Reshaping a nanobody against a nuclear transport factor 2 family protein

A phenylalanine on a strand near the target's C-terminus lay against three aromatic side chains of the starting binder. The target was a nuclear transport factor 2 family protein from Actinomycetota, and the binder a 112-residue nanobody.

Target sequence: MSAPNESPAVTVARAHVDAWSNHDYVTARTGLAPDVHVTAITTMPFPPPTDLTGADDYMTGLIQFAQAVVPGSAQIIASTGDARNALIMLTVEADFGAGKVTLPGSRLYLLDDDSKIKSEHVVFYAAR

Starting binder: EVQLVESGGGLVQAGGSLRLSCVASGIGVLLIWMAWYRQPPGNERDWVATILGIVTNYADSVKGRFTVSRDNAKNTLYLQMNSLEPEDTATYYCWDFFLDIWGQGTLVTVSS

The predicted pose of the binder on its target:
């Protein structure tokens, strides 16, 4: 669901979130620059930030997380952005084998000139 | 209920090797972001190594000596510890970030 007059990068980021959270990995992959870079961090002091580069490795990590996410469960709590940058604050429901939990998270997406995601910074909040 | 159980600890001489295992119980368990921590006697838990997807990270004190790996078919996380030093003496714990569960720990004692 897109709002009228939302920033261009937010529109792209919403579509990406909708795609992977509903297990539409073909669509999620097409939104990535080939050399996309992602940094994953937690609210814990360790481990240190985890970086990877490349759409193949990005999608491998994304699918491993997203397979636990209940399709249709993503809720964007807040978003802000401009032509190139989007910050998405969201929750998803996920089940890692011990029952459903609600996971909050934050994702910062930066776009290249072709409106492809060239970088992502994701914060995973500690469970509980 | 999902549980993590560590094993493979014991007494080893400096320069030796041990392999720790962390086995997850349960059918349909997804172990995505896991780590090894250690608690030296009288000290806080220190981060040792992390595996997220295919990416591994290590504390500076163990780089080149320790290797984390996992076998998804067996729901098992491993820590291969080589060139052990007395300073590696600790209780070693495995942890899963998304499930927020810890194992009971396995004691490693490295004698000089």
């Amino acid at each position: 669901m897109s709002a009228p007059n939302e920033s261009p990068a937010v529109t792209v980021a919403r579509a990406h979130v909708d795609a992977w959270s509903n297990h539409d990995y073909v669509t999620a992959r097409t939104g990535l620059a080939p050399d996309v870079h992602v940094t994953a961090i937690t609210t814990m002091p360790f481990p240190p930030p985890t970086d990877l580069t490349g759409a193949d490795d990005y999608m491998t990590g994304l699918i491993q997380f997203a397979q636990a996410v209940v399709p249709g469960s993503a809720q964007i709590i807040a978003s802000t952005g401009d032509a190139r940058n989007a910050l998405i604050m969201l929750t998803v429901e996920a089940d890692f084998g011990a029952g459903k939990v609600t996971l909050p998270g934050s994702r910062l997406y930066l776009l290249d000139d072709d409106s492809k995601i060239k970088s992502e910074h994701v914060v995973f909040y500690a469970a509980r | 209920e999902v549980q993590l159980v560590e094993s493979g600890g014991g007494l080893v001489q400096a320069g030796g090797s041990l392999r720790l295992s962390c086995v997850a119980s349960g059918i349909g368990v997804l172990l995505i972001w896991m780590a090894w921590y250690r608690q030296p006697p009288g000290n806080e838990r220190d981060w040792v190594a992390t595996i997220l997807g295919i990416v591994t990270n290590y504390a500076d004190s163990v780089k080149g000596r320790f290797t984390v790996s996992r076998d998804n078919a067996k729901n098992t996380l491993y820590l291969q510890m080589n060139s052990l030093e007395p300073e590696d003496t600790a209780t070693y714990y495995c942890w899963d970030f998304f499930l927020d569960i810890w194992g009971q720990g396995t004691l490693v004692t490295v004698s000089s």

That phenylalanine was target F124, met by binder W33 in CDR1 and F97 and F98 in CDR3. Numbering runs sequentially along each chain and follows no antibody scheme. All structures and binding outcomes here were predicted, not measured. Each design was made from the best one so far, called the parent sequence.

1. The F97->I, D100->E variant was expected to bind far more weakly than the parent sequence. In CDR3, F97 had packed against target T42, M44, F124, Y125 and A126, and D100 against A127. No reliable pose emerged. Isoleucine may have been unable to cover the patch that a flat ring spanned, although the longer acid could also have contributed.

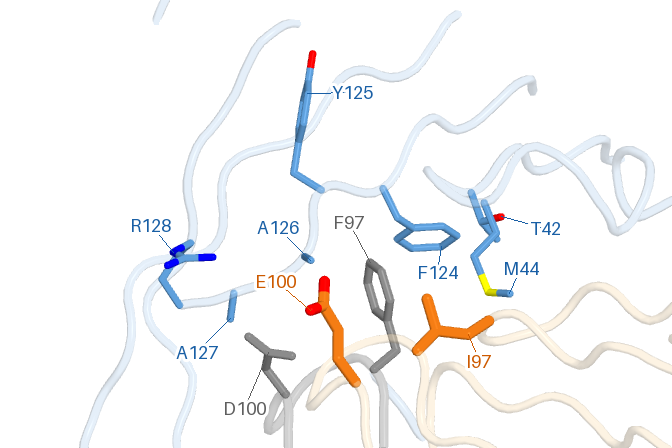
F97->I and D100->E near target M44, F124 and A127, with old side chains gray, new ones orange and target residues blue. These views use one predicted model apiece and draw its polar contacts as dashes; the text counts only contacts that most of the models share.

2. Computed scoring of T50->K, V55->I and F97->N placed the design far below the parent sequence. In CDR2, binder T50 had touched target P47, and binder V55 had rested on target T50 and L52. The variant could not be placed with confidence. A charge beside proline and an amide in place of the ring both seemed ill suited to nonpolar contacts.

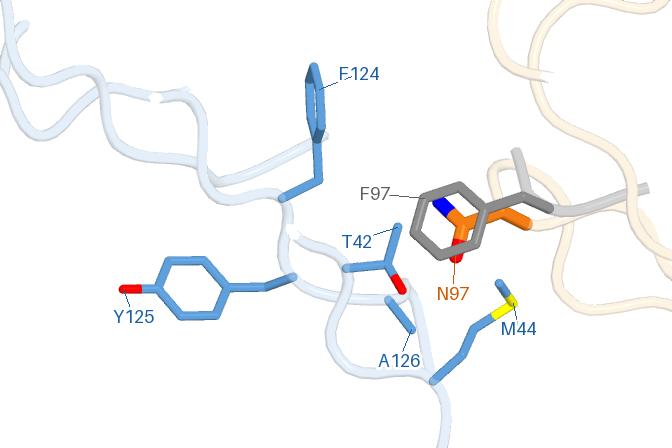
F97->N beside target T42, M44 and F124.

3. For L30->P with D100->Q, the prediction was a severe impairment. Binder L30 in CDR1 had contacted target Q67, A68 and F96, and shared a backbone hydrogen bond with F96. Proline restricts the backbone and lacks an amide hydrogen, so it may have disturbed this arrangement, but there was no dependable pose to confirm it.

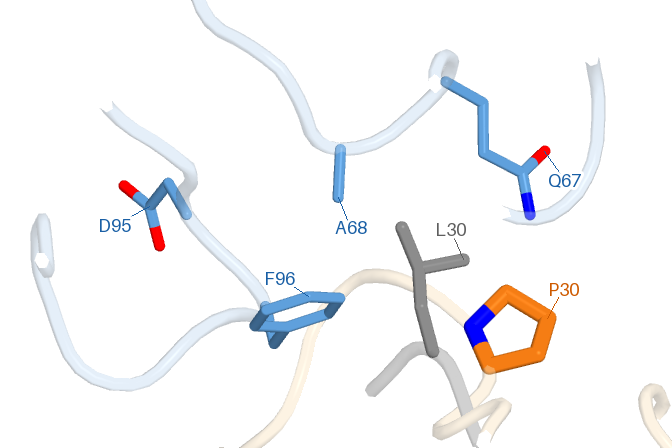
L30->P beside target Q67, A68 and F96.

4. The G28->W, W33->H variant looked, in the model, like a much worse binder than the parent sequence. In CDR1, G28 had only grazed target F96 and G97, whereas W33 had covered target A40, T42, P47 and F124. The new pose was uncertain. Histidine offered less nonpolar surface, and tryptophan at 28 might have crowded the loop.

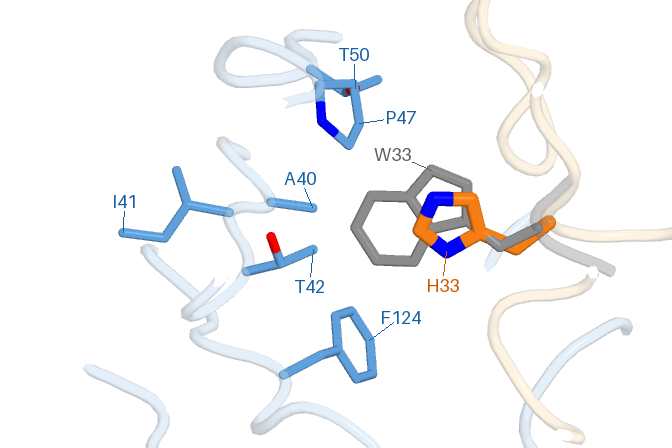
W33->H, laid onto the earlier design's pose, near target A40, T42, P47 and F124.

5. The W33->L, F98->M variant was predicted to bind more weakly than the parent sequence. Binder F98 had sat among target F65, F96, L103 and F124. Both replacements were hydrophobic, yet no convincing complex formed, suggesting that ring size or shape mattered at one or both positions.

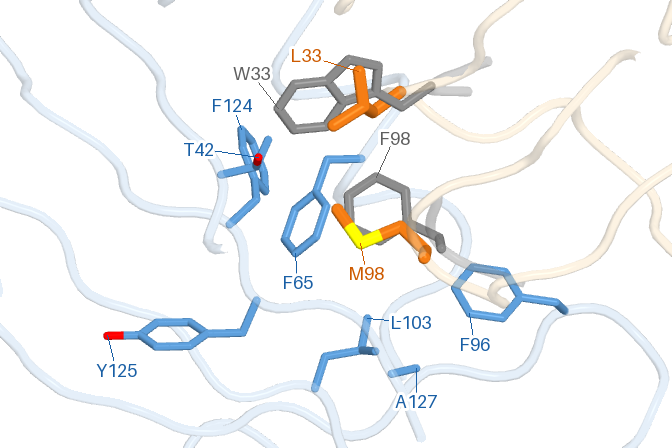
F98->M and W33->L among target T42, F65, F96 and F124.

6. Modelling of F97->S with L99->T put the design far beneath the parent sequence. These CDR3 edits removed the ring lying on target M44 and F124 and the leucine touching target F96. Small hydroxyl side chains probably buried too little of those surfaces, though their contacts remained unresolved.

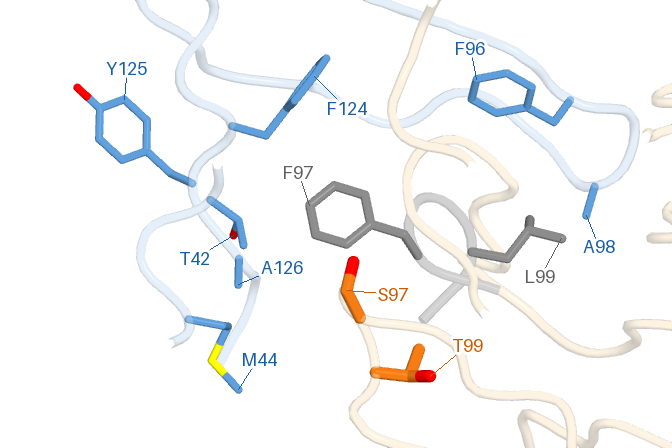
F97->S and L99->T near target M44, F96 and F124.

7. W33->I, V55->S and F97->V brought a large predicted loss against the parent sequence. Two binder rings that had shared target T42 and F124 became short branched groups, while serine replaced the valine on target L52. No trustworthy pose resulted, plausibly because all three edits withdrew nonpolar surface.

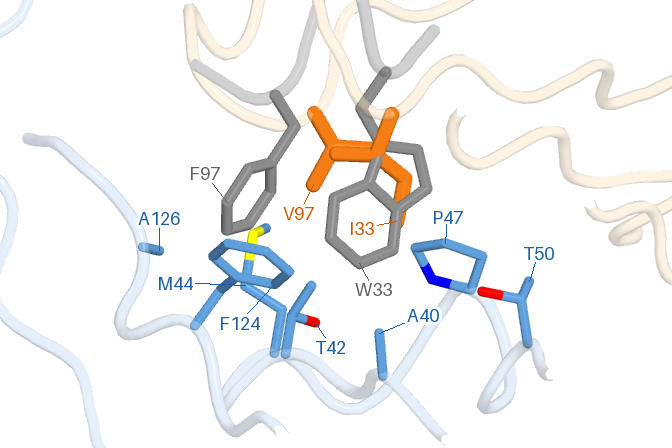
F97->V and W33->I near target T42, M44, P47 and F124.

8. The F97->Y, F98->H, L99->F variant appeared a far poorer binder than the parent sequence in prediction. This CDR3 stretch had reached from target M44 across F124 to F96, and now had no well-defined placement. All three replacements were aromatic, so rings alone seemed insufficient; added polarity or bulk may have interfered.

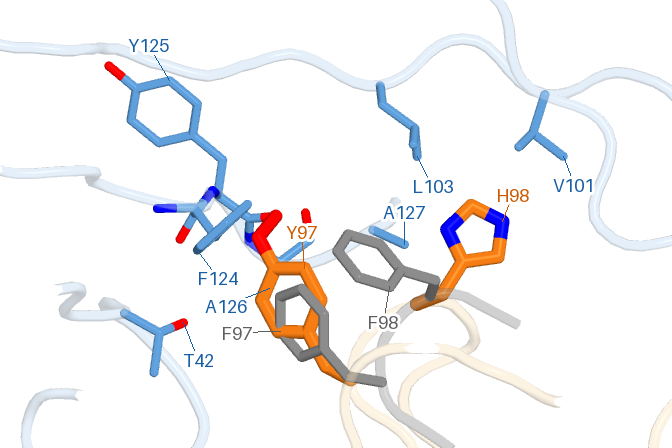
F97->Y and F98->H near target T42, L103 and F124.

9. The L52->F, G53->A variant was expected to bind more strongly than the parent sequence. In CDR2, binder F52 kept the leucine's contact with target T50 and also reached F124. Where G53 had only brushed target Q64, A53 made a backbone hydrogen bond to it, and binder W95 gained contact with target P47. Either the added ring packing or the hydrogen bond could have helped. Both edits were carried forward.

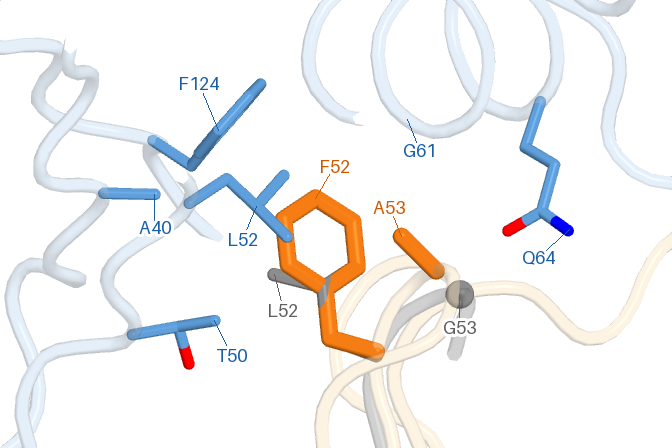
L52->F and G53->A near target T50, Q64 and F124.

10. Computed scoring placed V29->P, A53->F and I54->G below the new parent sequence. Binder F53 packed against target G61, Q64, F65 and F124, but the hydrogen bond to Q64 disappeared, and G54 gave up the isoleucine's contacts with target L52 and D57. Binder position 29 stayed peripheral, while L30 lost its backbone bond and W33 left target A40 and I41. The new packing apparently failed to repay these losses.

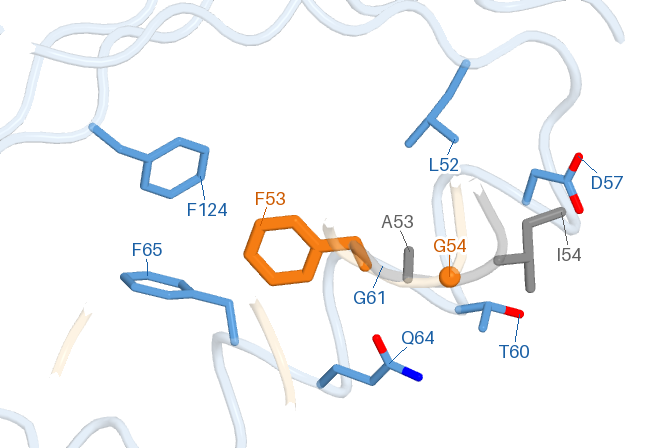
A53->F and I54->G near target L52, D57, Q64 and F65.

11. For W33->S, V55->Y and F98->T, the forecast was a steep decline from the parent sequence. Small polar groups replaced two rings around target F124, and a bulky one replaced the valine against target T50 and L52. Loss of the aromatic cluster was a likely cause, although no credible pose was available.

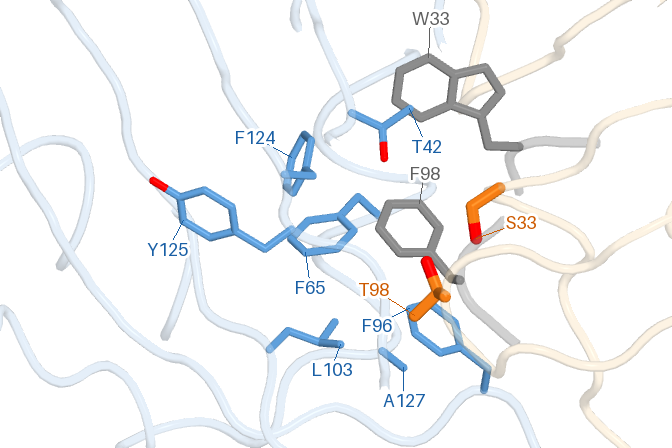
F98->T and W33->S among target T42, F65, F96 and F124.

12. The G28->R, F97->D variant looked much worse than the parent sequence when modelled. Binder D97 hydrogen-bonded to target T42 but lost the ring's broad packing. The backbone bond to target F96 passed from binder L30 to R28, and L30 left target Q67 and A68. Binder I27 and V29 gained contact with target F96, and W95 with M44, seemingly too little to offset an acid on a largely nonpolar patch.

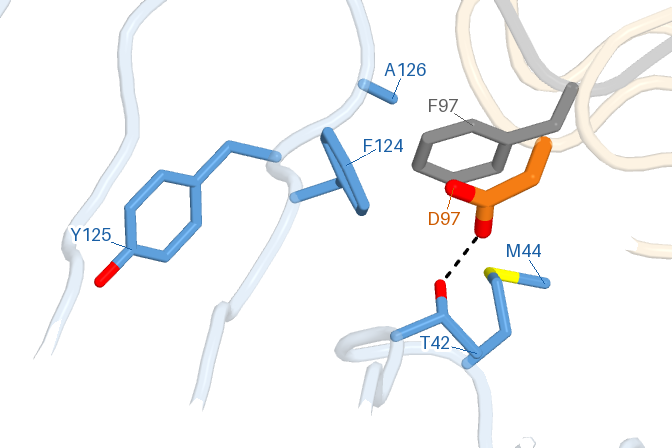
F97->D beside target T42, M44 and F124.

13. The A53->R, F97->Y, L99->D variant was predicted to bind far more weakly than the parent sequence. It put charges where binder A53 had met target Q64 and L99 had met target F96, and added a hydroxyl to the ring on M44. Without a reliable pose, none of these could be singled out.

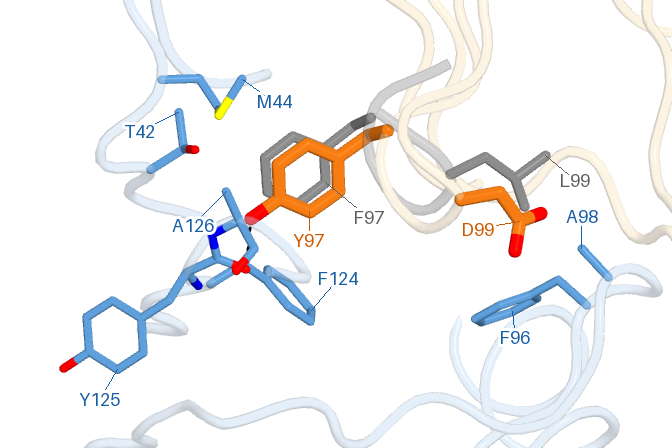
F97->Y and L99->D near target M44, F96 and F124.

14. Modelling placed I32->V with I101->F about level with the parent sequence. In CDR1, V32 retained contact with target Q64 and F96 and added F65. In CDR3, F101 merely skimmed target A98, where isoleucine had made no steady contact. The interface seemed to tolerate the pair, but neither edit was kept from this design.

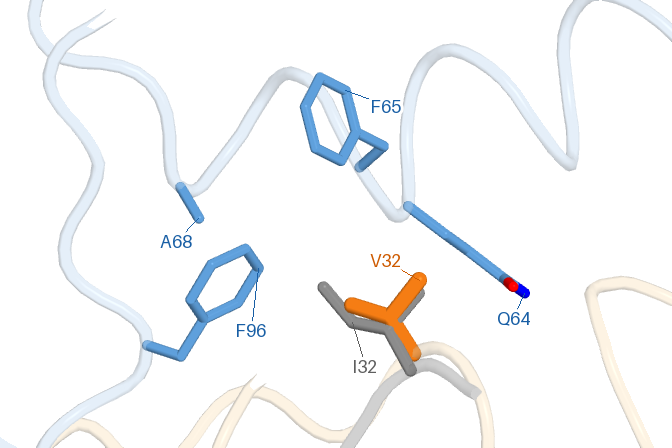
I32->V beside target Q64, F65 and F96.

15. V55->I, F97->L and L99->M gave a predicted impairment relative to the parent sequence. Binder I55 held the same partners, M99 added target A98, and A53 and I54 gained packing on target Q64 and T60. However, L97 retained only target M44, and binder W33 lost target A40, I41 and P47. Leucine appeared to replace only part of the ring's surface.

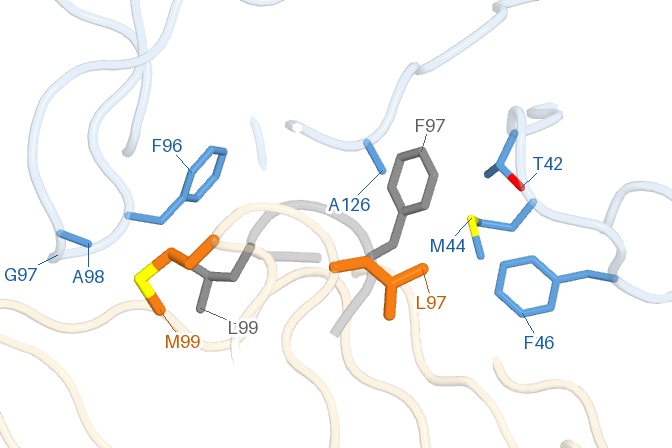
F97->L and L99->M near target M44, F96 and A98.

16. The G28->N, I32->V, N57->S variant looked, in prediction, like a better binder than the parent sequence. Binder V32 again added target F65, while N28 in CDR1 and S57 in CDR2 remained at the fringe. Binder W95 shifted from target P47 to M44, and W33 lost target I41. The contacts did not clearly explain the gain, since I32->V had also appeared in a neutral design. All three edits were kept.

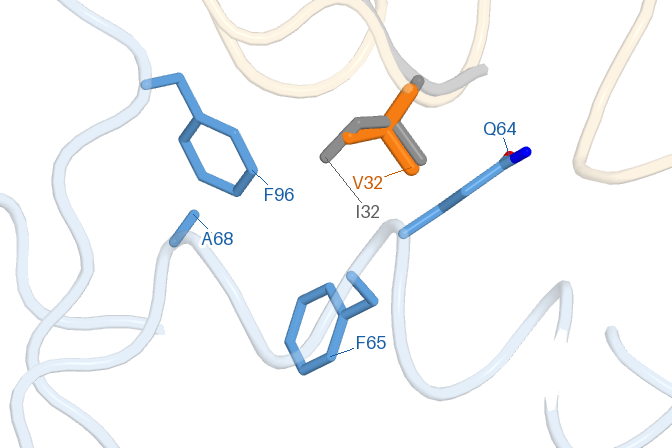
I32->V among target Q64, F65, A68 and F96.

Design 16 was the best overall, carrying G28->N, I32->V, L52->F, G53->A and N57->S. It was predicted to bind far better than the start, with moderate confidence in its interface.

Final binder: EVQLVESGGGLVQAGGSLRLSCVASGINVLLVWMAWYRQPPGNERDWVATIFAIVTSYADSVKGRFTVSRDNAKNTLYLQMNSLEPEDTATYYCWDFFLDIWGQGTLVTVSS

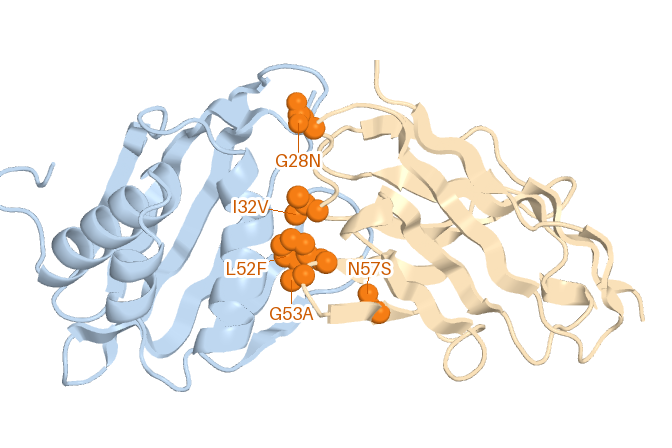
The final complex, with the target pale blue, the binder pale orange and side chains that differ from the start as orange spheres.

The predictions favored a binder that surrounded target F124 with aromatic side chains: W33, F52, F97 and F98. Around target F96 they favored the aliphatic binder residues L30, V32 and L99, with a backbone hydrogen bond from L30. In CDR2, the preferred arrangement had a small A53 bonded to target Q64 and nonpolar I54 and V55 against target L52, while framework W47 covered target F46, P47 and P48. The changes to avoid were smaller or more polar residues at binder 33, 97 and 98, and possibly proline at 30 or glycine at 54. Because every design combined edits, these preferences for individual positions remained inferences.